The target is the N-terminal domain of an InsH-type transposase from Eubacteriales. Its site is a mostly helical surface with adjoining loops, where acidic side chains lie near a partly hydrophobic patch.

Target sequence: MYSIDNQLKIEDFIFPYGELNQNNRWVKLTKIIPWNKFEARYAQKFINNGRPLKPFRIVLGSLIIKQKLNYSDRDTVEAIAENPYLQYFIGLKEFQH

Starting antibody Fv: VH: EVQLVESGGGLVQPGGSLRLSCAASGFTISKAVMSWVRQAPGKGLEWVSLIRPLRGRKYYADSVKGRFTISRDNSKNTLYLQMNSLRAEDTAVYYCARGEMVDGQLVMAVWGQGTLVTVSS VL: DIQMTQSPSSLSASVGDRVTITCQASQDRFLPTNWYQQKPGKAPKLLIYDASNLLTGVPSRFSGSGSGTDFTFTISSLQPEDIATYYCQQDTFKSYTFGQGTKVEIK

Predicted structure:
């Protein structure tokens, strides 16, 4: 069901212009969040109600970015498109333009 | 190799208009965050405006909102600042700057030399 | 919006002195803080990004620290070529915000 790796680790992220810095604030925050625990609760809500529209890590990760940075929805989407660390944070396996 | 060269500054009366240009070389302007930062004589740096890469969304400091318009011409690799309804407090050296992503942090790593705008009777 | 308040606004020190500049953000929005040097008549130059990371080629006498809302910039042993105005800065998706600057002079 999910095409995003909820357990994506920084060493597995594909970035063609070098490696991501382990000391980046979003990399550190990724390690703190218990993605598996929250994903289990999210998936449970859809057992009897159909499939979720988007993978969990994208949904939660995007909301965290929006809240932390105090961005609009539109600014959050565009910031993610521009920043490989935010793409990693929401579980994309490879940097997307 | 990367260069930014501002032009278009000069003397203008209050209420007048000017268009500043920033010619970029060594990189593609539409793929960077481009910004204008000004510095009044003897004063500090004040951010004026920026344009995002991808969709080219534009943002302005409150002090210039509604009077200034940032734009770019991708075919000429040039950034512009259209300044209307100019006021004495707009007198400054205007720098263009390229935002660069360093470790996921946007920093202004490349600056032009600046162009002076004087708004005076 | 975020405001950045630097202290002091100016200072004079002797060659070899330790110089400390502070910068306070009006709120903590999980933003990196950068430091710029501007020599008279020149465009600003980035020295430090994300509070404590020296850009390649920046002398090791420059350092930065801090988190949350409170940030510190230090020159461990002031040199004559360090005469400049120093600015802290945070960036958001929509804007850049500079401190008012700290002018550093040699006695």
């Amino acid at each position: 069901m999910y095409s995003i790796d909820n357990q994506l680790k920084i060493e597995d992220f594909i970035f063609p212009y070098g490696e991501l810095n382990q000391n980046n604030r979003w990399v550190k925050l990724t390690k703190i969040i218990p993605w598996n625990k929250f994903e289990a609760r999210y998936a449970q809500k859809f057992i009897n109600n159909g499939r979720p529209l988007k993978p969990f890590r994208i949904v939660l990760g995007s909301l965290i970015i929006k809240q932390k940075l105090n961005y609009s929805d539109r600014d959050t989407v565009e910031a993610i498109a521009e920043n490989p660390y935010l793409q990693y944070f929401i579980g994309l396996k490879e940097f997307q333009h | 190799e990367v260069q930014l060269v501002e032009s278009g500054g000069g003397l203008v009366q209050p209420g007048g208009s000017l268009r500043l240009s920033c010619a970029a070389s060594g990189f593609t302007i539409s793929k960077a965050v481009m910004s204008w930062v000004r510095q009044a004589p003897g004063k500090g740096l004040e951010w004026v405006s920026l344009i995002r890469p991808l969709r080219g969304r534009k943002y302005y400091a409150d002090s210039v909102k509604g009077r200034f318009t940032i734009s770019r011409d991708n075919s000429k690799n040039t950034l512009y600042l259209q300044m209307n309804s100019l006021r004495a407090e707009d007198t400054a050296v205007y720098y263009c700057a390229r935002g660069e992503m360093v470790d996921g942090q946007l920093v202004m790593a490349v600056w032009g030399q600046g162009t002076l705008v004087t708004v005076s009777s | 919006d975020i405001q950045m308040t630097q202290s002091p606004s100016s200072l004079s020190a002797s060659v070899g002195d330790r110089v400390t500049i502070t910068c306070q953000a009006s709120q903590d929005r999980f933003l990196p803080t950068n430091w710029y040097q501007q020599k008279p008549g020149k465009a600003p130059k980035l020295l430090i990004y994300d509070a404590s990371n020296l850009l390649t080629g920046v002398p090791s006498r420059f350092s930065g620290s801090g988190s949350g809302t409170d940030f510190t910039f230090t020159i461990s042993s002031l040199q004559p070529e360090d005469i400049a105005t120093y600015y802290c800065q945070q960036d958001t998706f929509k804007s850049y915000t500079f401190g008012q600057g700290t002018k550093v002079e040699i006695k």

HC and LC denote the binder's heavy and light chains, each numbered sequentially. All structures and binding changes here were predicted by computation, and none was observed. Each design was built on the best so far, the incumbent, and compared with it.

At the start, HC R52 and R57 formed salt bridges to the target's acidic residues, LC F30 lay in the hydrophobic patch, and LC D50 paired with target R25.

## Design 1: HC V107G

HC V107, in CDR-H3, had no stable contact with the target. The thing to know about V107G is that it strengthened the predicted interaction, making this design the incumbent. Glycine made no contact either, but HC V102 now leaned against target E82, and LC F30 gained a backbone hydrogen bond to target R25, while a few other contacts lapsed. Glycine's flexibility may have let the loop settle differently.

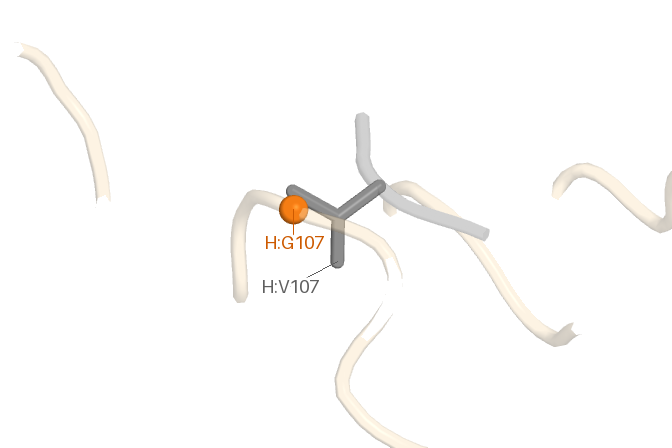
HC V107G, with no target residue near enough to draw; close-ups show old side chains in gray, new ones in orange and target residues in blue. Only one of the repeated predictions is pictured each time, with dashes for its possible hydrogen bonds; only those that persist from model to model count as bonds in the text.

## Design 2: HC R52K

HC R52, in CDR-H2, formed a salt bridge with target E82. With R52K, predicted binding went down against the incumbent. Lysine still touched E82 but lost the bridge, and HC P53, L54 and V102 lost their packing there. Charge alone seemed insufficient: arginine's longer reach and flat guanidinium group probably suited this carboxylate better.

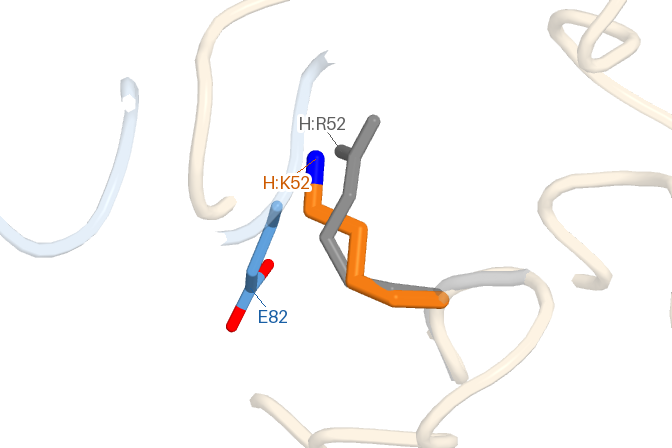
HC R52K beside target E82, with the old binder laid onto the new pose.

## Design 3: HC V102I + LC F30W + LC F93H

HC V102 touched target E82. LC F30, in CDR-L1, nestled among target R25, W26, L29 and K68, while LC F93, in CDR-L3, covered target Y71, D75, E78 and A79. With these mutations, the binder was expected to bind worse. Isoleucine met target Y17 instead, and tryptophan kept the same neighbors. Histidine lost D75 but made a backbone hydrogen bond to Y71. No single mutation could be blamed.

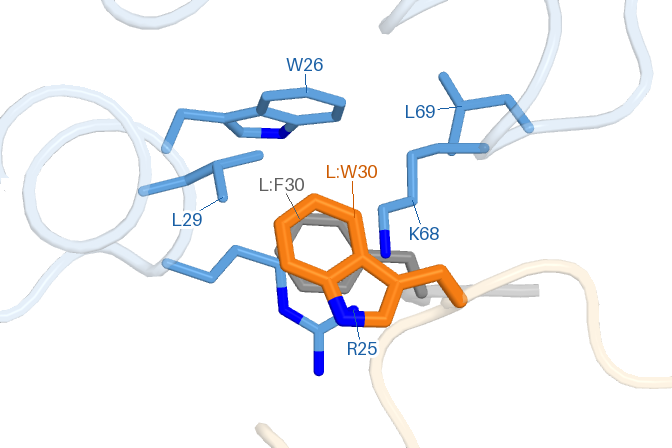
LC F30W among target R25, W26, L29, K68 and L69.

## Design 4: HC Q105D + LC F30W + LC F93H

The same LC mutations were combined with one at HC Q105, which had no lasting target contact. This combination weakened the modelled interaction. Aspartate also stayed clear of the target, while histidine kept phenylalanine's neighbors and hydrogen-bonded to target Y71 and E78. As in design 3, LC N53 lost its hydrogen bond to target N21. Suspicion fell on the shared LC pair, without separating its members.

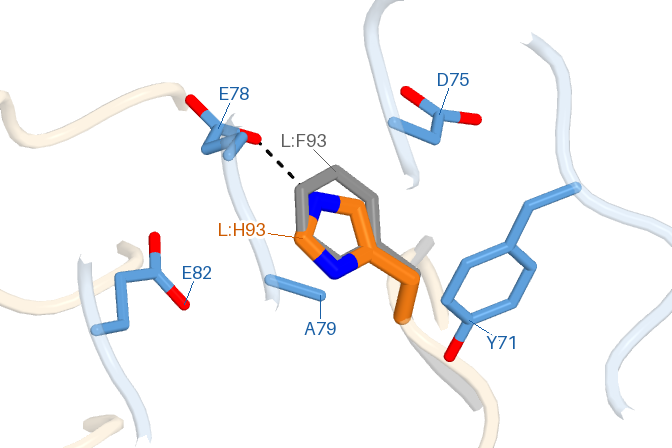
LC F93H near target Y71, D75, E78, A79 and E82.

## Design 5: HC G104S + LC F30N

HC G104 grazed target F15, P84 and Y85, and LC F30 occupied the patch around target W26. Computed binding fell sharply. Serine had no stable contact, and asparagine only brushed target R25, K68 and L69, losing the backbone bond to R25. A small polar amide probably could not replace a ring against these nonpolar surfaces, although G104S may have contributed.

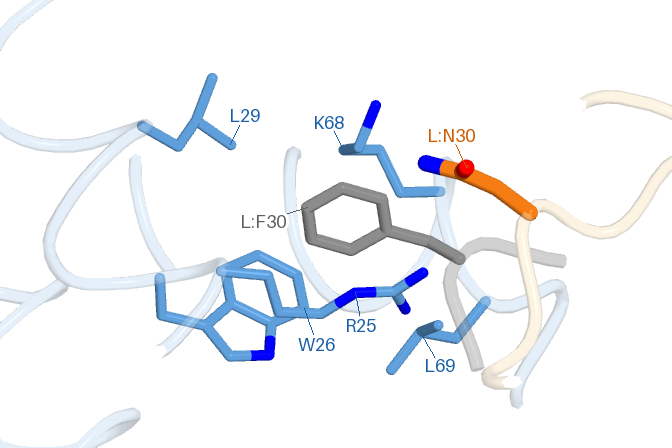
LC F30N with target R25, W26, L29, K68 and L69.

## Design 6: HC L106F + LC Y49N + LC D50S

HC L106 skimmed target N24 and R25, framework residue LC Y49 skimmed target N21, and LC D50 held its salt bridge to R25. Once mutated, the binder was predicted to bind about equally well, so the incumbent stayed. Phenylalanine grazed target N83, and both new LC residues lacked stable contacts. However, LC D28 now paired with R25, perhaps compensating for the lost acid.

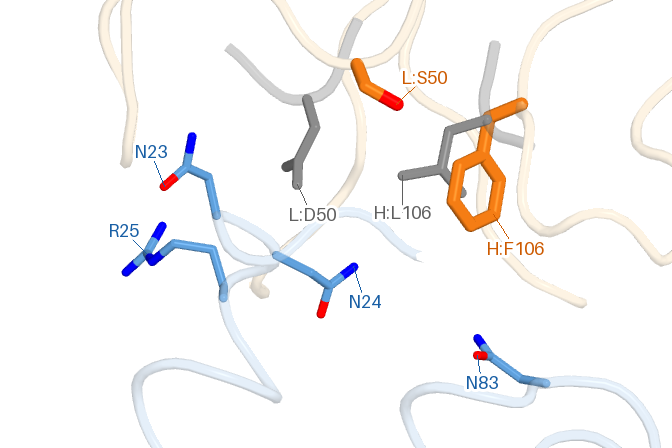
HC L106F and LC D50S near target N23, N24, R25 and N83.

## Design 7: LC F30M

Here LC F30, lying against target R25, W26, L29 and K68, was mutated alone. The main point about F30M is that it greatly weakened the predicted interaction. Methionine kept the same neighbors and backbone bond, though HC L54 and V102 slipped off target E82. The local contacts did not explain so large a loss. A rigid, flat ring may have filled the patch better than a flexible chain.

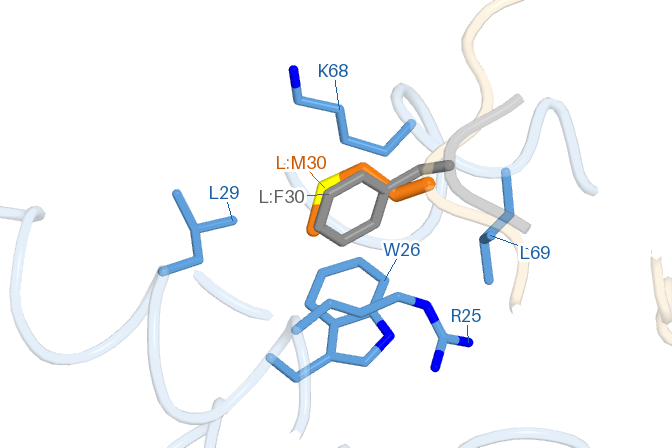
LC F30M surrounded by target R25, W26, L29, K68 and L69.

## Design 8: HC L106S + LC K94R

HC L106 lay at the fringe near target N24 and R25, and LC K94 formed a salt bridge with target D75. Predicted binding stayed flat against the incumbent, which was retained. Serine made no stable contact, and arginine preserved the bridge. Unlike HC position 52, LC position 94 apparently accepted either basic side chain.

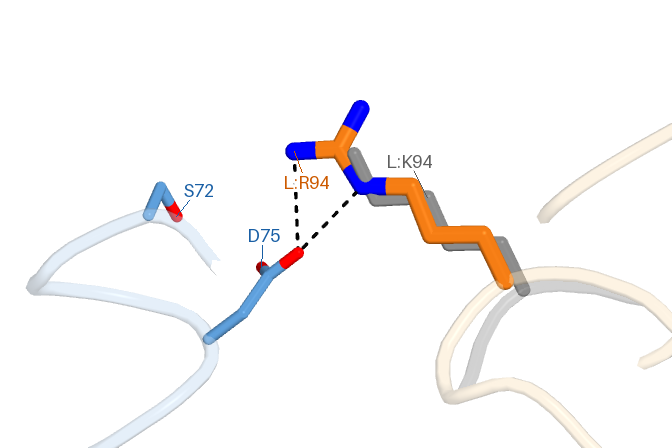
LC K94R beside target S72 and D75.

## Design 9: LC P32L + LC F93Y

LC P32 rested against target R25, and LC F93 against target Y71, D75, E78 and A79. With both replaced, the binder was expected to bind less well. The new residues kept those partners, and tyrosine added a backbone bond to Y71. Elsewhere, LC R29 lost its hydrogen bond to target L69, and HC V102 left target E82. Extra bulk may have disturbed the fit, but neither mutation was tested alone.

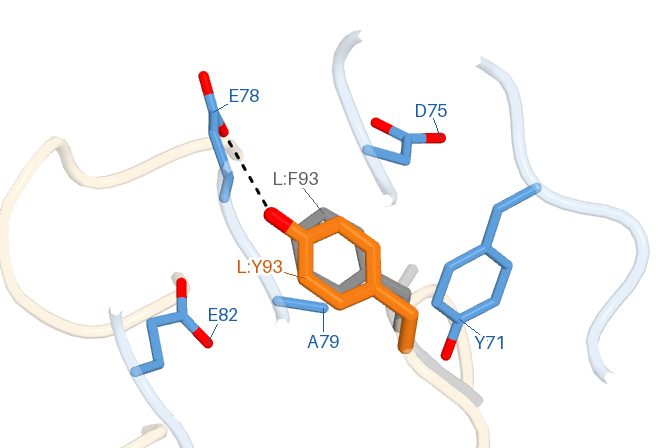
LC F93Y with target Y71, D75, E78, A79 and E82.

## Design 10: HC D103W + LC L31G

HC D103 touched target Y17, while LC L31 brushed target R25 and L69. This pair weakened the computed interaction. Tryptophan lay against target F15 and P84, and glycine only grazed R25. HC R57 lost its salt bridge to target E78, and HC L54 and V102 lost contact with target E82. The new hydrophobic contacts may not have repaid those losses.

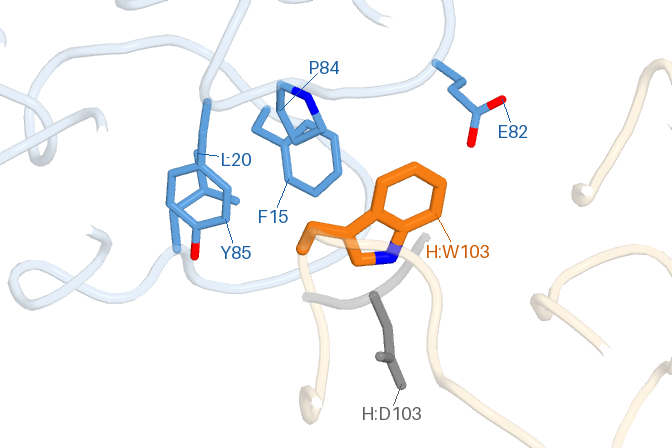
HC D103W near target F15, L20, E82, P84 and Y85, with the old binder laid onto the new pose.

## Design 11: LC R29Q

LC R29 hydrogen-bonded to the backbone of target L69. R29Q left predicted binding level with the incumbent and was not kept. Glutamine merely skimmed target K68, L69 and N70, suggesting that the lost bond had been worth little. Water often competes effectively for such bonds.

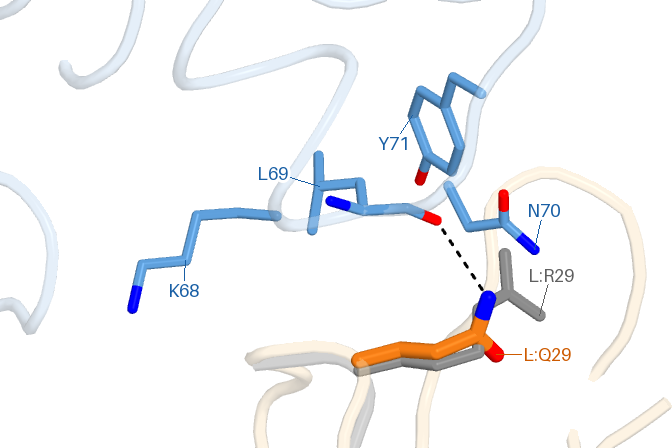
LC R29Q near target K68, L69, N70 and Y71.

## Design 12: HC R52T + HC R57I + LC F30Y

HC R52 formed a salt bridge to target E82, HC R57 did likewise to target D75 and E78, and LC F30 sat beside target W26. With all three mutated, the binder was predicted to bind far worse. The pose shifted, and threonine and isoleucine only grazed E82, although HC R55 took up a bridge to it. Tyrosine kept phenylalanine's contacts. Removing both arginines from an acidic surface was the likeliest cause, but F30Y could not be cleared.

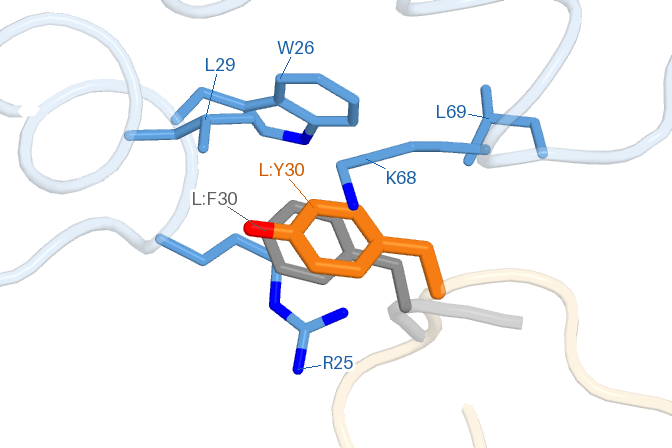
LC F30Y among target R25, W26, L29, K68 and L69.

## Design 13: HC V102A + LC R29N

HC V102 leaned against target E82, and LC R29 bonded to the backbone of target L69. These mutations left the modelled interaction essentially unchanged, and the incumbent stood. Both shorter residues made only glancing contacts, while HC L54 gained a backbone hydrogen bond to E82. Neither original side chain seemed essential, agreeing with design 11 for R29.

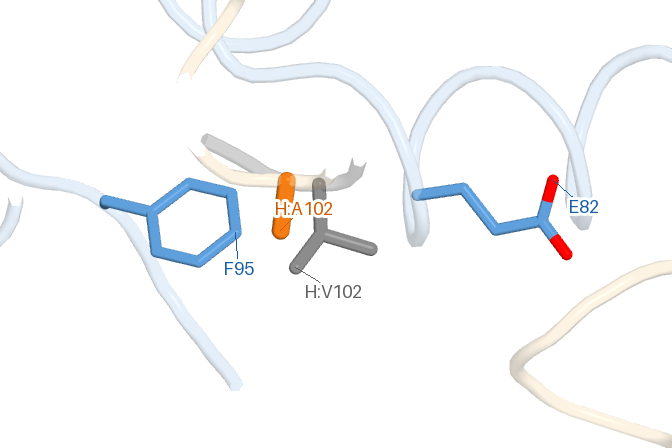
HC V102A near target E82 and F95.

## Design 14: HC L106Q + LC L55Q

HC L106 lightly touched target N24 and R25, and LC L55, in CDR-L2, had no stable target contact. Predicted binding went up, and this design became the incumbent. HC Q106 remained peripheral and LC Q55 still made no contact, but LC S52 and N53 gained hydrogen bonds to target N23. The benefit was probably indirect, through the seating of CDR-L2, and could not be assigned to either mutation.

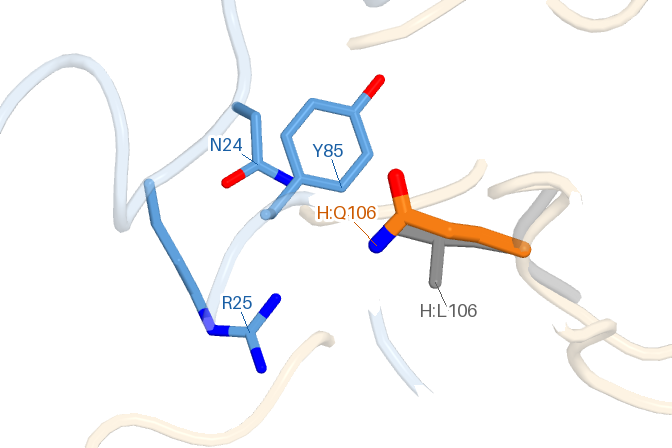
HC L106Q near target N24, R25 and Y85.

## Design 15: HC P53R + LC P32S + LC F93L

HC P53 touched target E82, and LC P32 touched target R25. LC F93 covered target Y71, D75, E78 and A79, with a backbone bond to Y71. Given these mutations, the binder was expected to bind better, and the design became the incumbent.

HC R53 hydrogen-bonded to E82, including its backbone, and HC L54 added a backbone bond there. Serine only brushed R25, while leucine kept all of phenylalanine's partners except E78. Proline lacks a backbone NH, so replacing it with arginine supplied donors in both backbone and side chain. That plausibly helped around E82, though the three mutations were not separated.

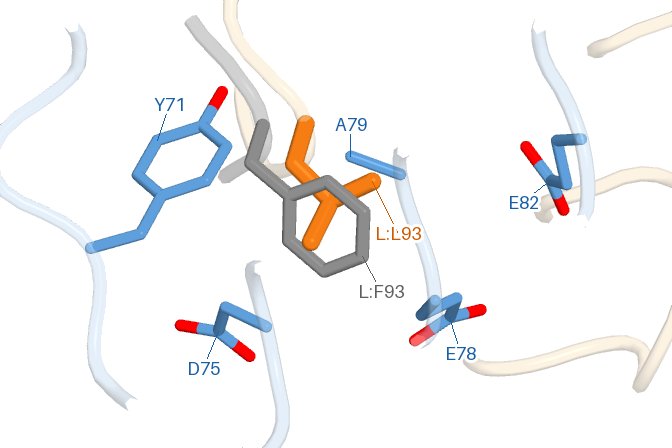
LC F93L with target Y71, D75, E78, A79 and E82.

## What the target wants

Design 15 was the best overall, with a confidently modelled interface and far better predicted binding than the start. It carried HC P53R + L106Q + V107G and LC P32S + L55Q + F93L.

Final sequence: VH: EVQLVESGGGLVQPGGSLRLSCAASGFTISKAVMSWVRQAPGKGLEWVSLIRRLRGRKYYADSVKGRFTISRDNSKNTLYLQMNSLRAEDTAVYYCARGEMVDGQQGMAVWGQGTLVTVSS VL: DIQMTQSPSSLSASVGDRVTITCQASQDRFLSTNWYQQKPGKAPKLLIYDASNLQTGVPSRFSGSGSGTDFTFTISSLQPEDIATYYCQQDTLKSYTFGQGTKVEIK

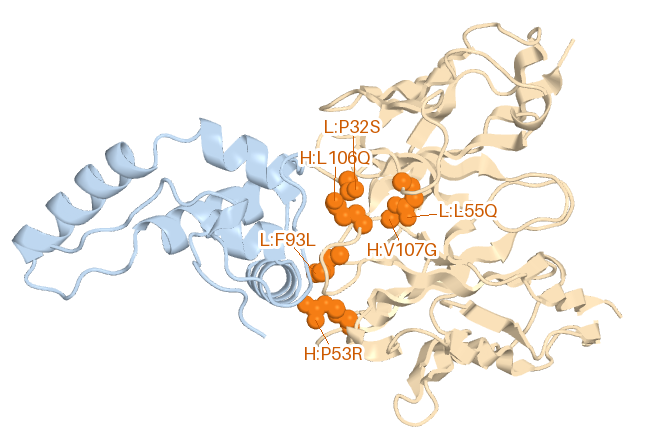
The final complex, with the target pale blue, the binder pale orange and side chains differing from the start as orange spheres.

The predictions favored two anchors. One was CDR-H2 against the target's acidic helix, with arginine at HC 52 pairing with E82, arginine at HC 57 pairing with E78, and hydrogen bonds from HC 53 and 54 to E82. The other was phenylalanine at LC 30, against target R25, W26, L29 and K68.

Around these, the predictions favored a hydrophobic residue such as leucine at LC 93, either basic residue at LC 94 for target D75, an acid near target R25, and polar groups at LC 52 and 53 for target N23. Away from direct contact, they favored glycine at HC 107, while LC 29 and HC 106 appeared tolerant.

They argued against lysine at HC 52, stripping the arginines from CDR-H2, and replacing LC F30. Every design that changed that phenylalanine had weaker predicted binding, although only methionine was tested alone.